# Side-chain swaps in a minibinder against ribosomal protein uS17

The target is small ribosomal subunit protein uS17.

Target sequence: MRAVVVGNEVIEPPQKEDCGDKKCPFHGDVTVRGQLMVGRVVSDRMQRTVVVAREAARYVPKYKRYMRVTYKIHAHNPPCVNAHAGDVVLLGETRKLAKTVNFVVLKVIKKAKEGEQ

Starting binder sequence: GNDDMSPEEAEEILKIIENQIDNVMYGPVEYILNRIVTVETLLRLLPPEQRRKVEDRVRRMYEVADERLERAMQ

A model of the two together, with the target as the first chain:
Amino acid sequence: MRAVVVGNEVIEPPQKEDCGDKKCPFHGDVTVRGQLMVGRVVSDRMQRTVVVAREAARYVPKYKRYMRVTYKIHAHNPPCVNAHAGDVVLLGETRKLAKTVNFVVLKVIKKAKEGEQ
Amino acid sequence: GNDDMSPEEAEEILKIIENQIDNVMYGPVEYILNRIVTVETLLRLLPPEQRRKVEDRVRRMYEVADERLERAMQ
Repeated sequence: MRAVVVGNEVIEPPQKEDCGDKKCPFHGDVTVRGQLMVGRVVSDRMQRTVVVAREAARYVPKYKRYMRVTYKIHAHNPPCVNAHAGDVVLLGETRKLAKTVNFVVLKVIKKAKEGEQ
Repeated sequence: GNDDMSPEEAEEILKIIENQIDNVMYGPVEYILNRIVTVETLLRLLPPEQRRKVEDRVRRMYEVADERLERAMQ
């Protein structure tokens, strides 16, 4: 069991007990690197995987400006974090955990309102 | 809405905002824009009262970011 460091943020494990997930960054064998990212879970229909909408900056050479764009990514959802649709979450980048999954959910920072899904 | 946020959630988000502002001001230049987007996303989650607590820091963040990005593009 270990804390995860993303950028200069330290994220403590959400529980003491081993969650049994080898893809968990706190209890398993997964290293998190890169930048802290924030997004909203838009789908939690898959086991231990969520779809997250996140915003990022994209440089547009034609206008010499940066624009905010939204991406949907697939992130591993450890059972100890157990994020659900509507939740606002912190994400970290990982090695390829599945065909389309190279991010992991680290923490729910705002829970969805009741009835939001 | 934003006013439904618990005090604990708001305080945690504020701490993350402050750390991300530090990253914009003192961290690697290549991450500045994504850190700004992260700060802005988190600010939109906060109730107005909580947002006001970091208003001066955010204004300074933009000033420093503009200077750093302009210098990096020379």

All structures and binding effects here are computed predictions, and none has been measured.

## Round 1: L33E

The starting design is our first baseline. Its L33, on helix 2, rests against target Y66, and L33E puts a charge there. According to the prediction, the variant binds worse than the baseline. It has no reliable placement on the target, so its contacts cannot be read. A carboxylate is probably a poorer partner than leucine for an aromatic ring.

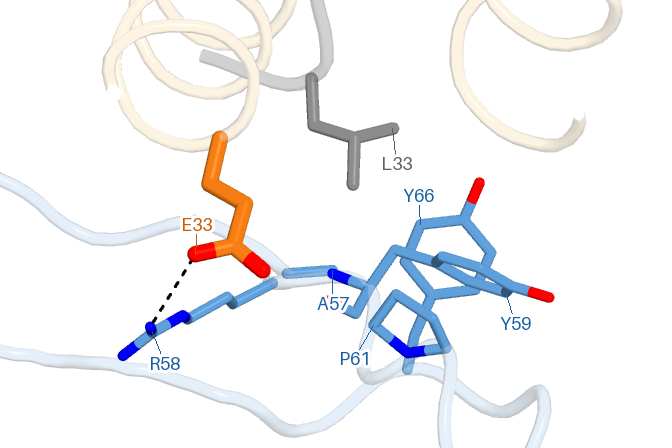
L33E near target Y66, with the old side chain gray, the new one orange and target residues blue. Only one of the repeated predictions is pictured each time, with dashes for its possible hydrogen bonds; some don't hold up in repeat predictions, and the text doesn't count them.

## Round 2: L33E, I36V and L45I

L33E returns with two more helix 2 swaps, I36V and L45I. Binder I36 has no consistent partner, while L45 meets target V88. With all three in place, the binder is expected to underperform the baseline. Its position is uncertain. L33E could account for the loss alone, so we learn little about the other two.

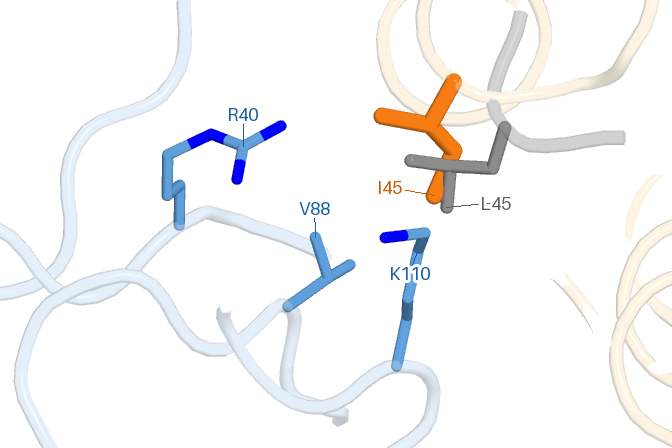
L45I beside target R40, V88 and K110.

## Round 3: K15R, R35D and V37S

Binder K15, on helix 1, grazes target E9. On helix 2, R35 hydrogen-bonds to target Q35 and the L36 backbone, and V37 sits against target E55, A56 and A57. Against the baseline, this variant loses on predicted affinity.

R15 forms a salt bridge with target E9, though it also nears the positive target K107. D35 only brushes target L36, and S37 keeps just target A56. The losses along helix 2 plausibly outweigh the new ion pair.

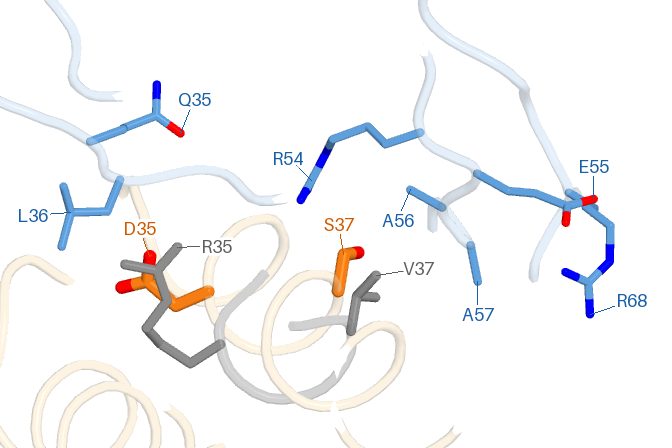
V37S and R35D with target Q35, L36, E55, A56 and A57.

## Round 4: E9I, N23R and R35V

The binder's own E9, on helix 1, lies against target K110 and hydrogen-bonds to the K111 backbone. Binder N23 and R35 hydrogen-bond to target N8 and Q35, respectively. Together, the swaps are predicted to impair binding. No dependable arrangement emerges. Isoleucine and valine side chains cannot hydrogen-bond, which may matter, but no single swap can be blamed.

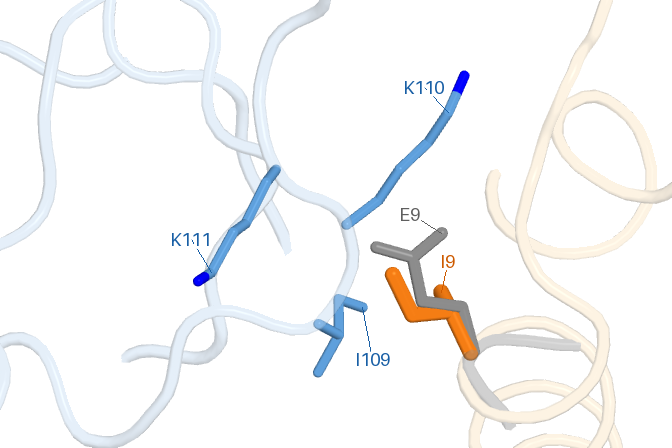
E9I near target K110 and K111, with the variant laid onto the earlier design's pose.

## Round 5: N19D and E40Q

Binder N19, on helix 1, hydrogen-bonds to target E9, and binder E40, on helix 2, forms a salt bridge with target R68. In the modelled complex, this pair of swaps reduces affinity. The geometry is unresolved, but charge suggests a reason: D19 would face another acid, and neutral Q40 cannot form an ion pair.

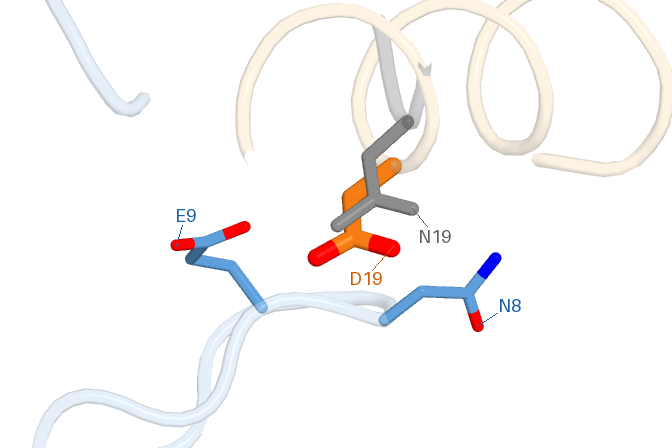
N19D beside target N8 and E9.

## Round 6: Y31I and T38E

Both swaps fall on helix 2, where Y31 leans on target Q35 and T38 on target V38. The computed result is a regression from the baseline. The model cannot place this variant with confidence. Pressing a glutamate against valine may be costly, although losing the tyrosine could also contribute.

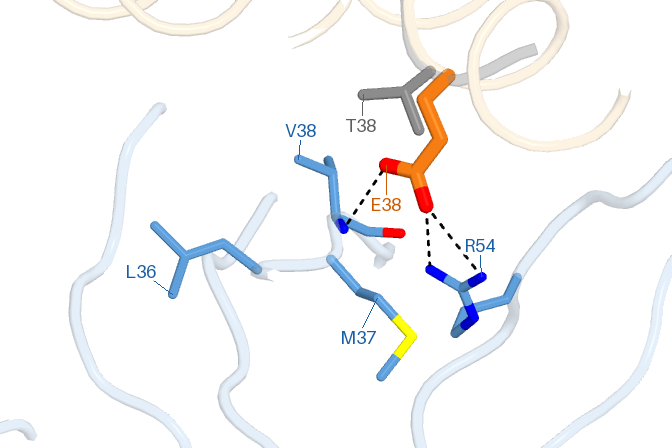
T38E among target L36, M37, V38 and R54.

## Round 7: E40M and L42K

On helix 2, E40M removes the acid paired with target R68, and L42K replaces a leucine that touches target V38. According to the prediction, the variant binds far worse than the baseline. With no trustworthy structure, we can only infer that both swaps mismatch their partners: a nonpolar chain goes where a charge was paired, and a charge goes onto a nonpolar patch.

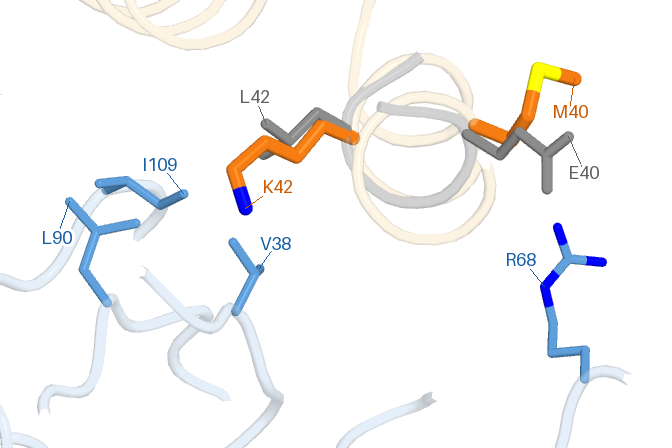
E40M and L42K near target R68, V38 and L90, with the variant laid onto the earlier design's pose.

## Round 8: E9Y and E12D

These helix 1 glutamates face target lysines: E9 contacts K110 and the K111 backbone, and E12 pairs with K107. With E9Y and E12D in place, the binder is predicted to fall far below the baseline. Its docking is unclear. Tyrosine removes a negative charge and aspartate shortens the reach of another, so the fit to this basic patch probably suffers.

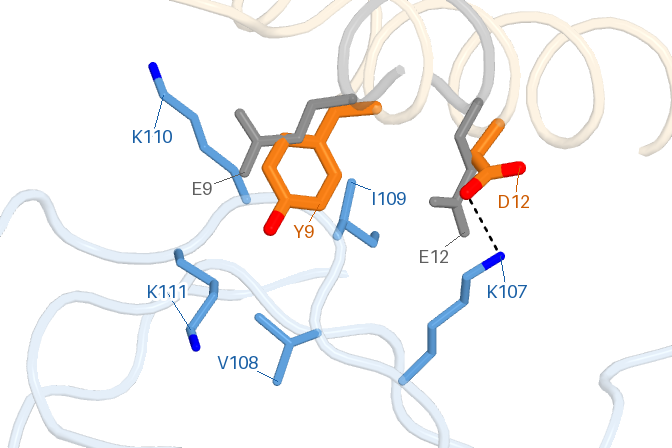
E9Y and E12D beside target K107, K110 and K111.

## Round 9: V37S

Now V37S comes alone, changing the binder valine that covers target E55, A56 and A57. Against the baseline, it loses on computed affinity. The new contacts are uncertain, but the loss belongs to this swap. Small, polar serine likely covers the target strand less well than branched, nonpolar valine.

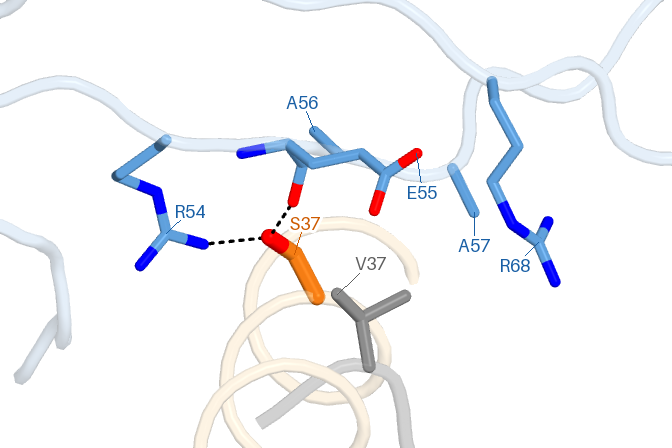
V37S facing target E55, A56 and A57.

## Round 10: E9V, E12S and N34S

E9V and E12S remove both binder acids facing target K110 and K107. N34S shortens a helix 2 residue that hydrogen-bonds to the target A57 backbone. The combination is predicted to impair binding severely. No clear pose is found. Lost charge pairing and lost hydrogen bonds are both plausible causes.

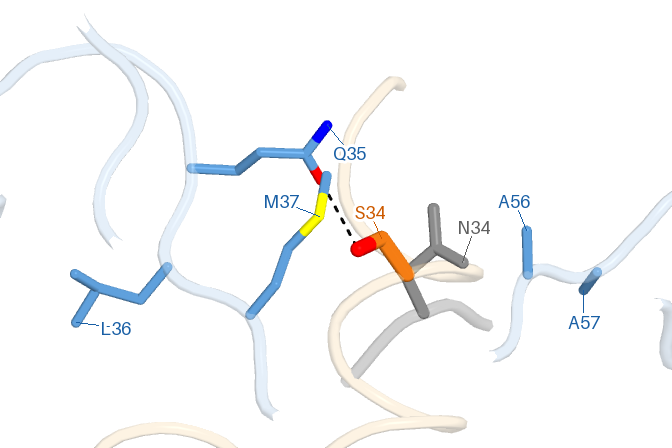
N34S near target L36, A56 and A57.

## Round 11: K15R, N23E and E70D

Binder K15 only skims target E9, binder N23 on helix 1 hydrogen-bonds to target N8, and binder E70 on helix 3 has no regular target contact. In the modelled complex, these swaps enhance affinity, and all three enter the baseline.

R15 makes a salt bridge with target E9. E23 still hydrogen-bonds to target N8 and now lies against it, and binder N19 also engages that residue, while binder E12 loses its packing against target K107. The firmer hold on target N8 and E9 likely explains the gain, though no swap is isolated.

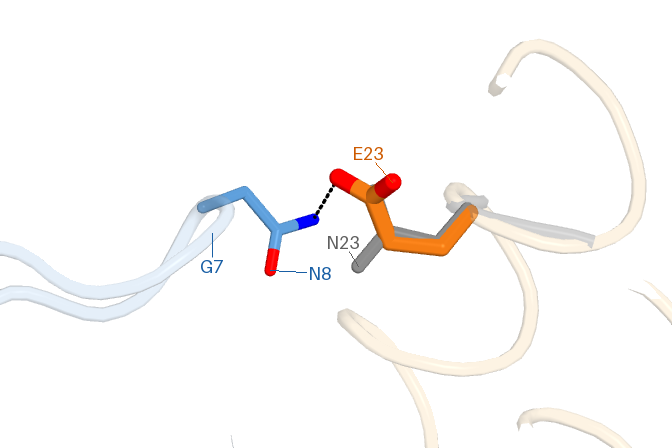
N23E beside target G7 and N8.

## Round 12: E23R and V37S

E23R reverses the binder's charge beside target N8. V37S again replaces the valine over target E55 to A57, which in this baseline also touches target R68. The prediction is a large regression from the baseline. The binder's placement is unreliable. V37S is already unfavorable alone, and arginine may add to the damage by disturbing the contact with target N8.

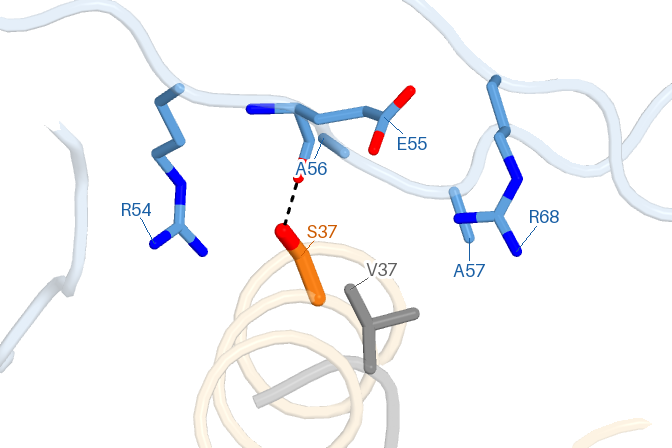
V37S with target E55, A56, A57 and R68.

## Round 13: I36V

I36V trims one carbon from a helix 2 residue with no lasting target contact. According to the prediction, the variant binds better than the baseline, and the swap is carried forward. V36 only brushes target Y66, so the contacts do not explain the gain. Any benefit in round 2 was hidden by the accompanying swaps.

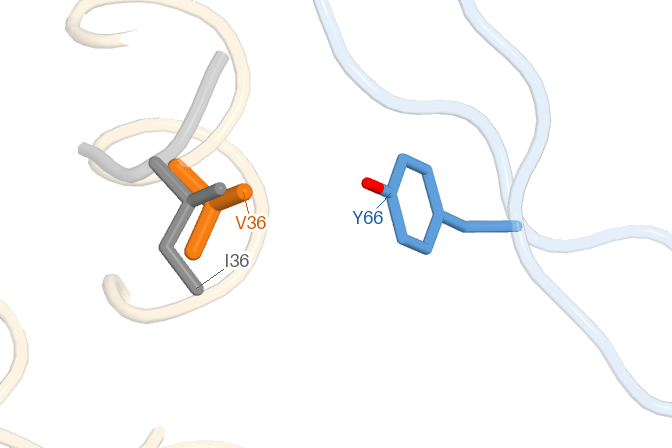
I36V near target Y66.

## Round 14: R35N and D66G

Binder R35 lies along target Q35, hydrogen-bonding to it and to the target L36 backbone. Binder D66, on helix 3, has no stable target partner. With R35N and D66G in place, the binder is expected to outbind the baseline, and both swaps are kept.

N35 makes only glancing contact with its old partners. Elsewhere, binder I13 meets target I109 and binder Q20 meets target L36, while some packing against target E9 and R68 is lost and binder E12 nears the like-charged target E9. Helix 1 may settle more favorably overall, but we cannot separate the two swaps.

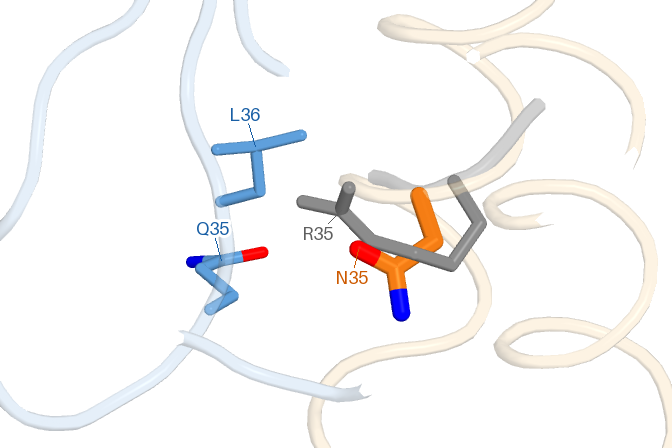
R35N beside target Q35 and L36.

## Round 15: D22E, V37S and L45I

Binder D22, on helix 1, lightly touches target N8. Binder V37 covers target E55 to A57 and R68, and binder L45 rests on target V88. Against the baseline, the variant loses on predicted affinity.

E22 finds no consistent partner, and I45 reaches target V88 and K110. S37 touches target A56 and hydrogen-bonds to the A57 backbone, but gives up valine's other packing. As in round 9, serine is the likely liability, and new hydrogen bonds do not seem to compensate.

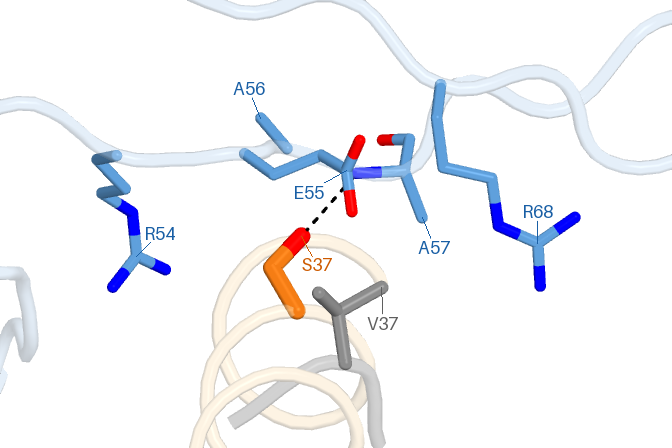
V37S among target R54 to A57 and R68.

## Round 16: E9M

Binder E9, so far changed only in company, lies against target K110 and hydrogen-bonds to the K111 backbone. E9M alone is predicted to impair binding severely.

M9 contacts target K107 instead, and binder D4 and M5 lose their packing against target K113 and K110. Contacts gained elsewhere do not make up the loss. The glutamate probably anchors the binder's N-terminal end to this lysine-rich stretch, which fits the losses in variants carrying isoleucine, tyrosine or valine here.

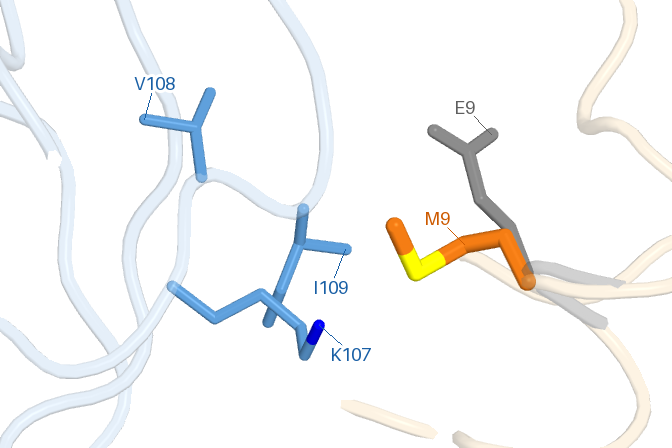
E9M near target K107, V108 and I109, with the old binder laid onto the new pose.

## Round 17: D3H

D3 sits in the binder's N-terminal loop without a persistent target contact. For D3H, the computed result is essentially no change from the baseline, and the swap is not kept. Histidine finds no partner either, which probably explains the indifference.

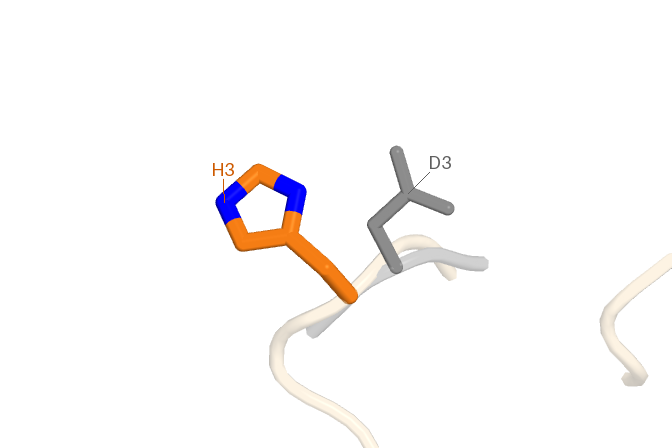
D3H, with no target residue close enough to be drawn.

## Round 18: Y31E

Y31E replaces the helix 2 ring that lies against target G34 and Q35. According to the prediction, the variant binds about as well as the baseline, which stays unchanged. E31 still touches target Q35, and binder E23 and P28 now contact it too. Binder V37 loses target R68, and binder T41 loses its hydrogen bond to target E55. These gains and losses may cancel.

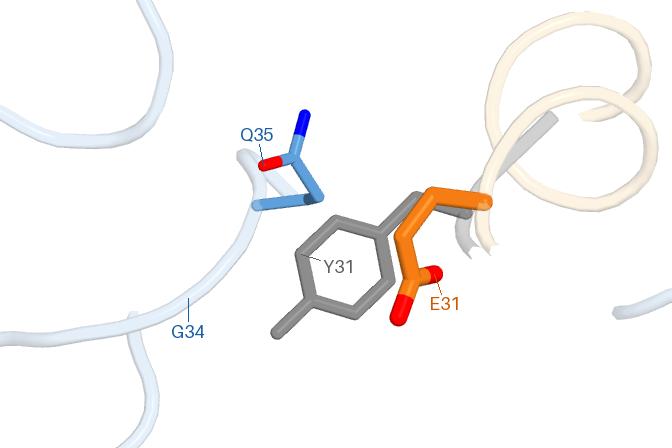
Y31E beside target G34 and Q35.

## The final design

The best design is the baseline set in round 14, carrying K15R, N23E, R35N, I36V, D66G and E70D. It is predicted to bind far better than the start, and its interface is modelled with confidence.

Final binder sequence: GNDDMSPEEAEEILRIIENQIDEVMYGPVEYILNNVVTVETLLRLLPPEQRRKVEDRVRRMYEVAGERLDRAMQ

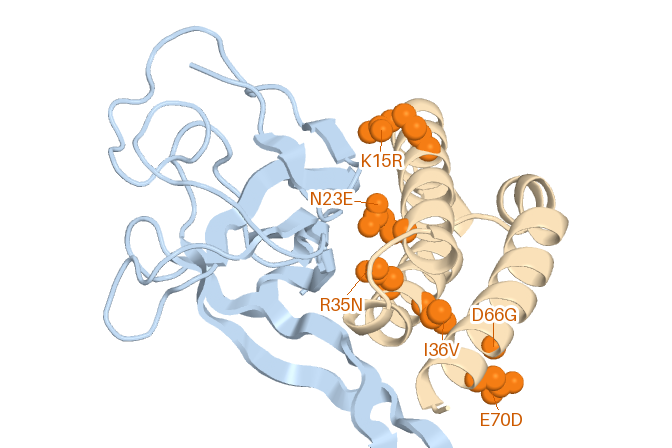
The final complex, with the target pale blue, the binder pale orange and side chains that differ from the start as orange spheres.

## What this target wants from a binder

On helix 1, the predictions favor polar side chains matched to their partners. The clearest case is glutamate at binder position 9, against target K110 and the K111 backbone. Binder E12 pairs with target K107, while binder R15, N19 and E23 hold target N8 and E9, although the evidence for these comes from combined swaps.

On helix 2, they favor nonpolar packing with polar contacts alongside. Single swaps support valine at 37, over target E55 to A57, and leucine at 33, against target Y66. Combined swaps suggest keeping binder T38 and L42 uncharged against target V38, binder N34 bonded to the target A57 backbone, and binder E40 paired with target R68. Valine is preferred to isoleucine at 36, for reasons the contacts leave open.

Binder positions 3 and 31 tolerate histidine and glutamate respectively, and position 35 need not be arginine. The predictions argue against a hydrophobic residue at 9, serine at 37 and glutamate at 33. Less directly, they discourage breaking the salt bridges or putting charges on the target's nonpolar patches.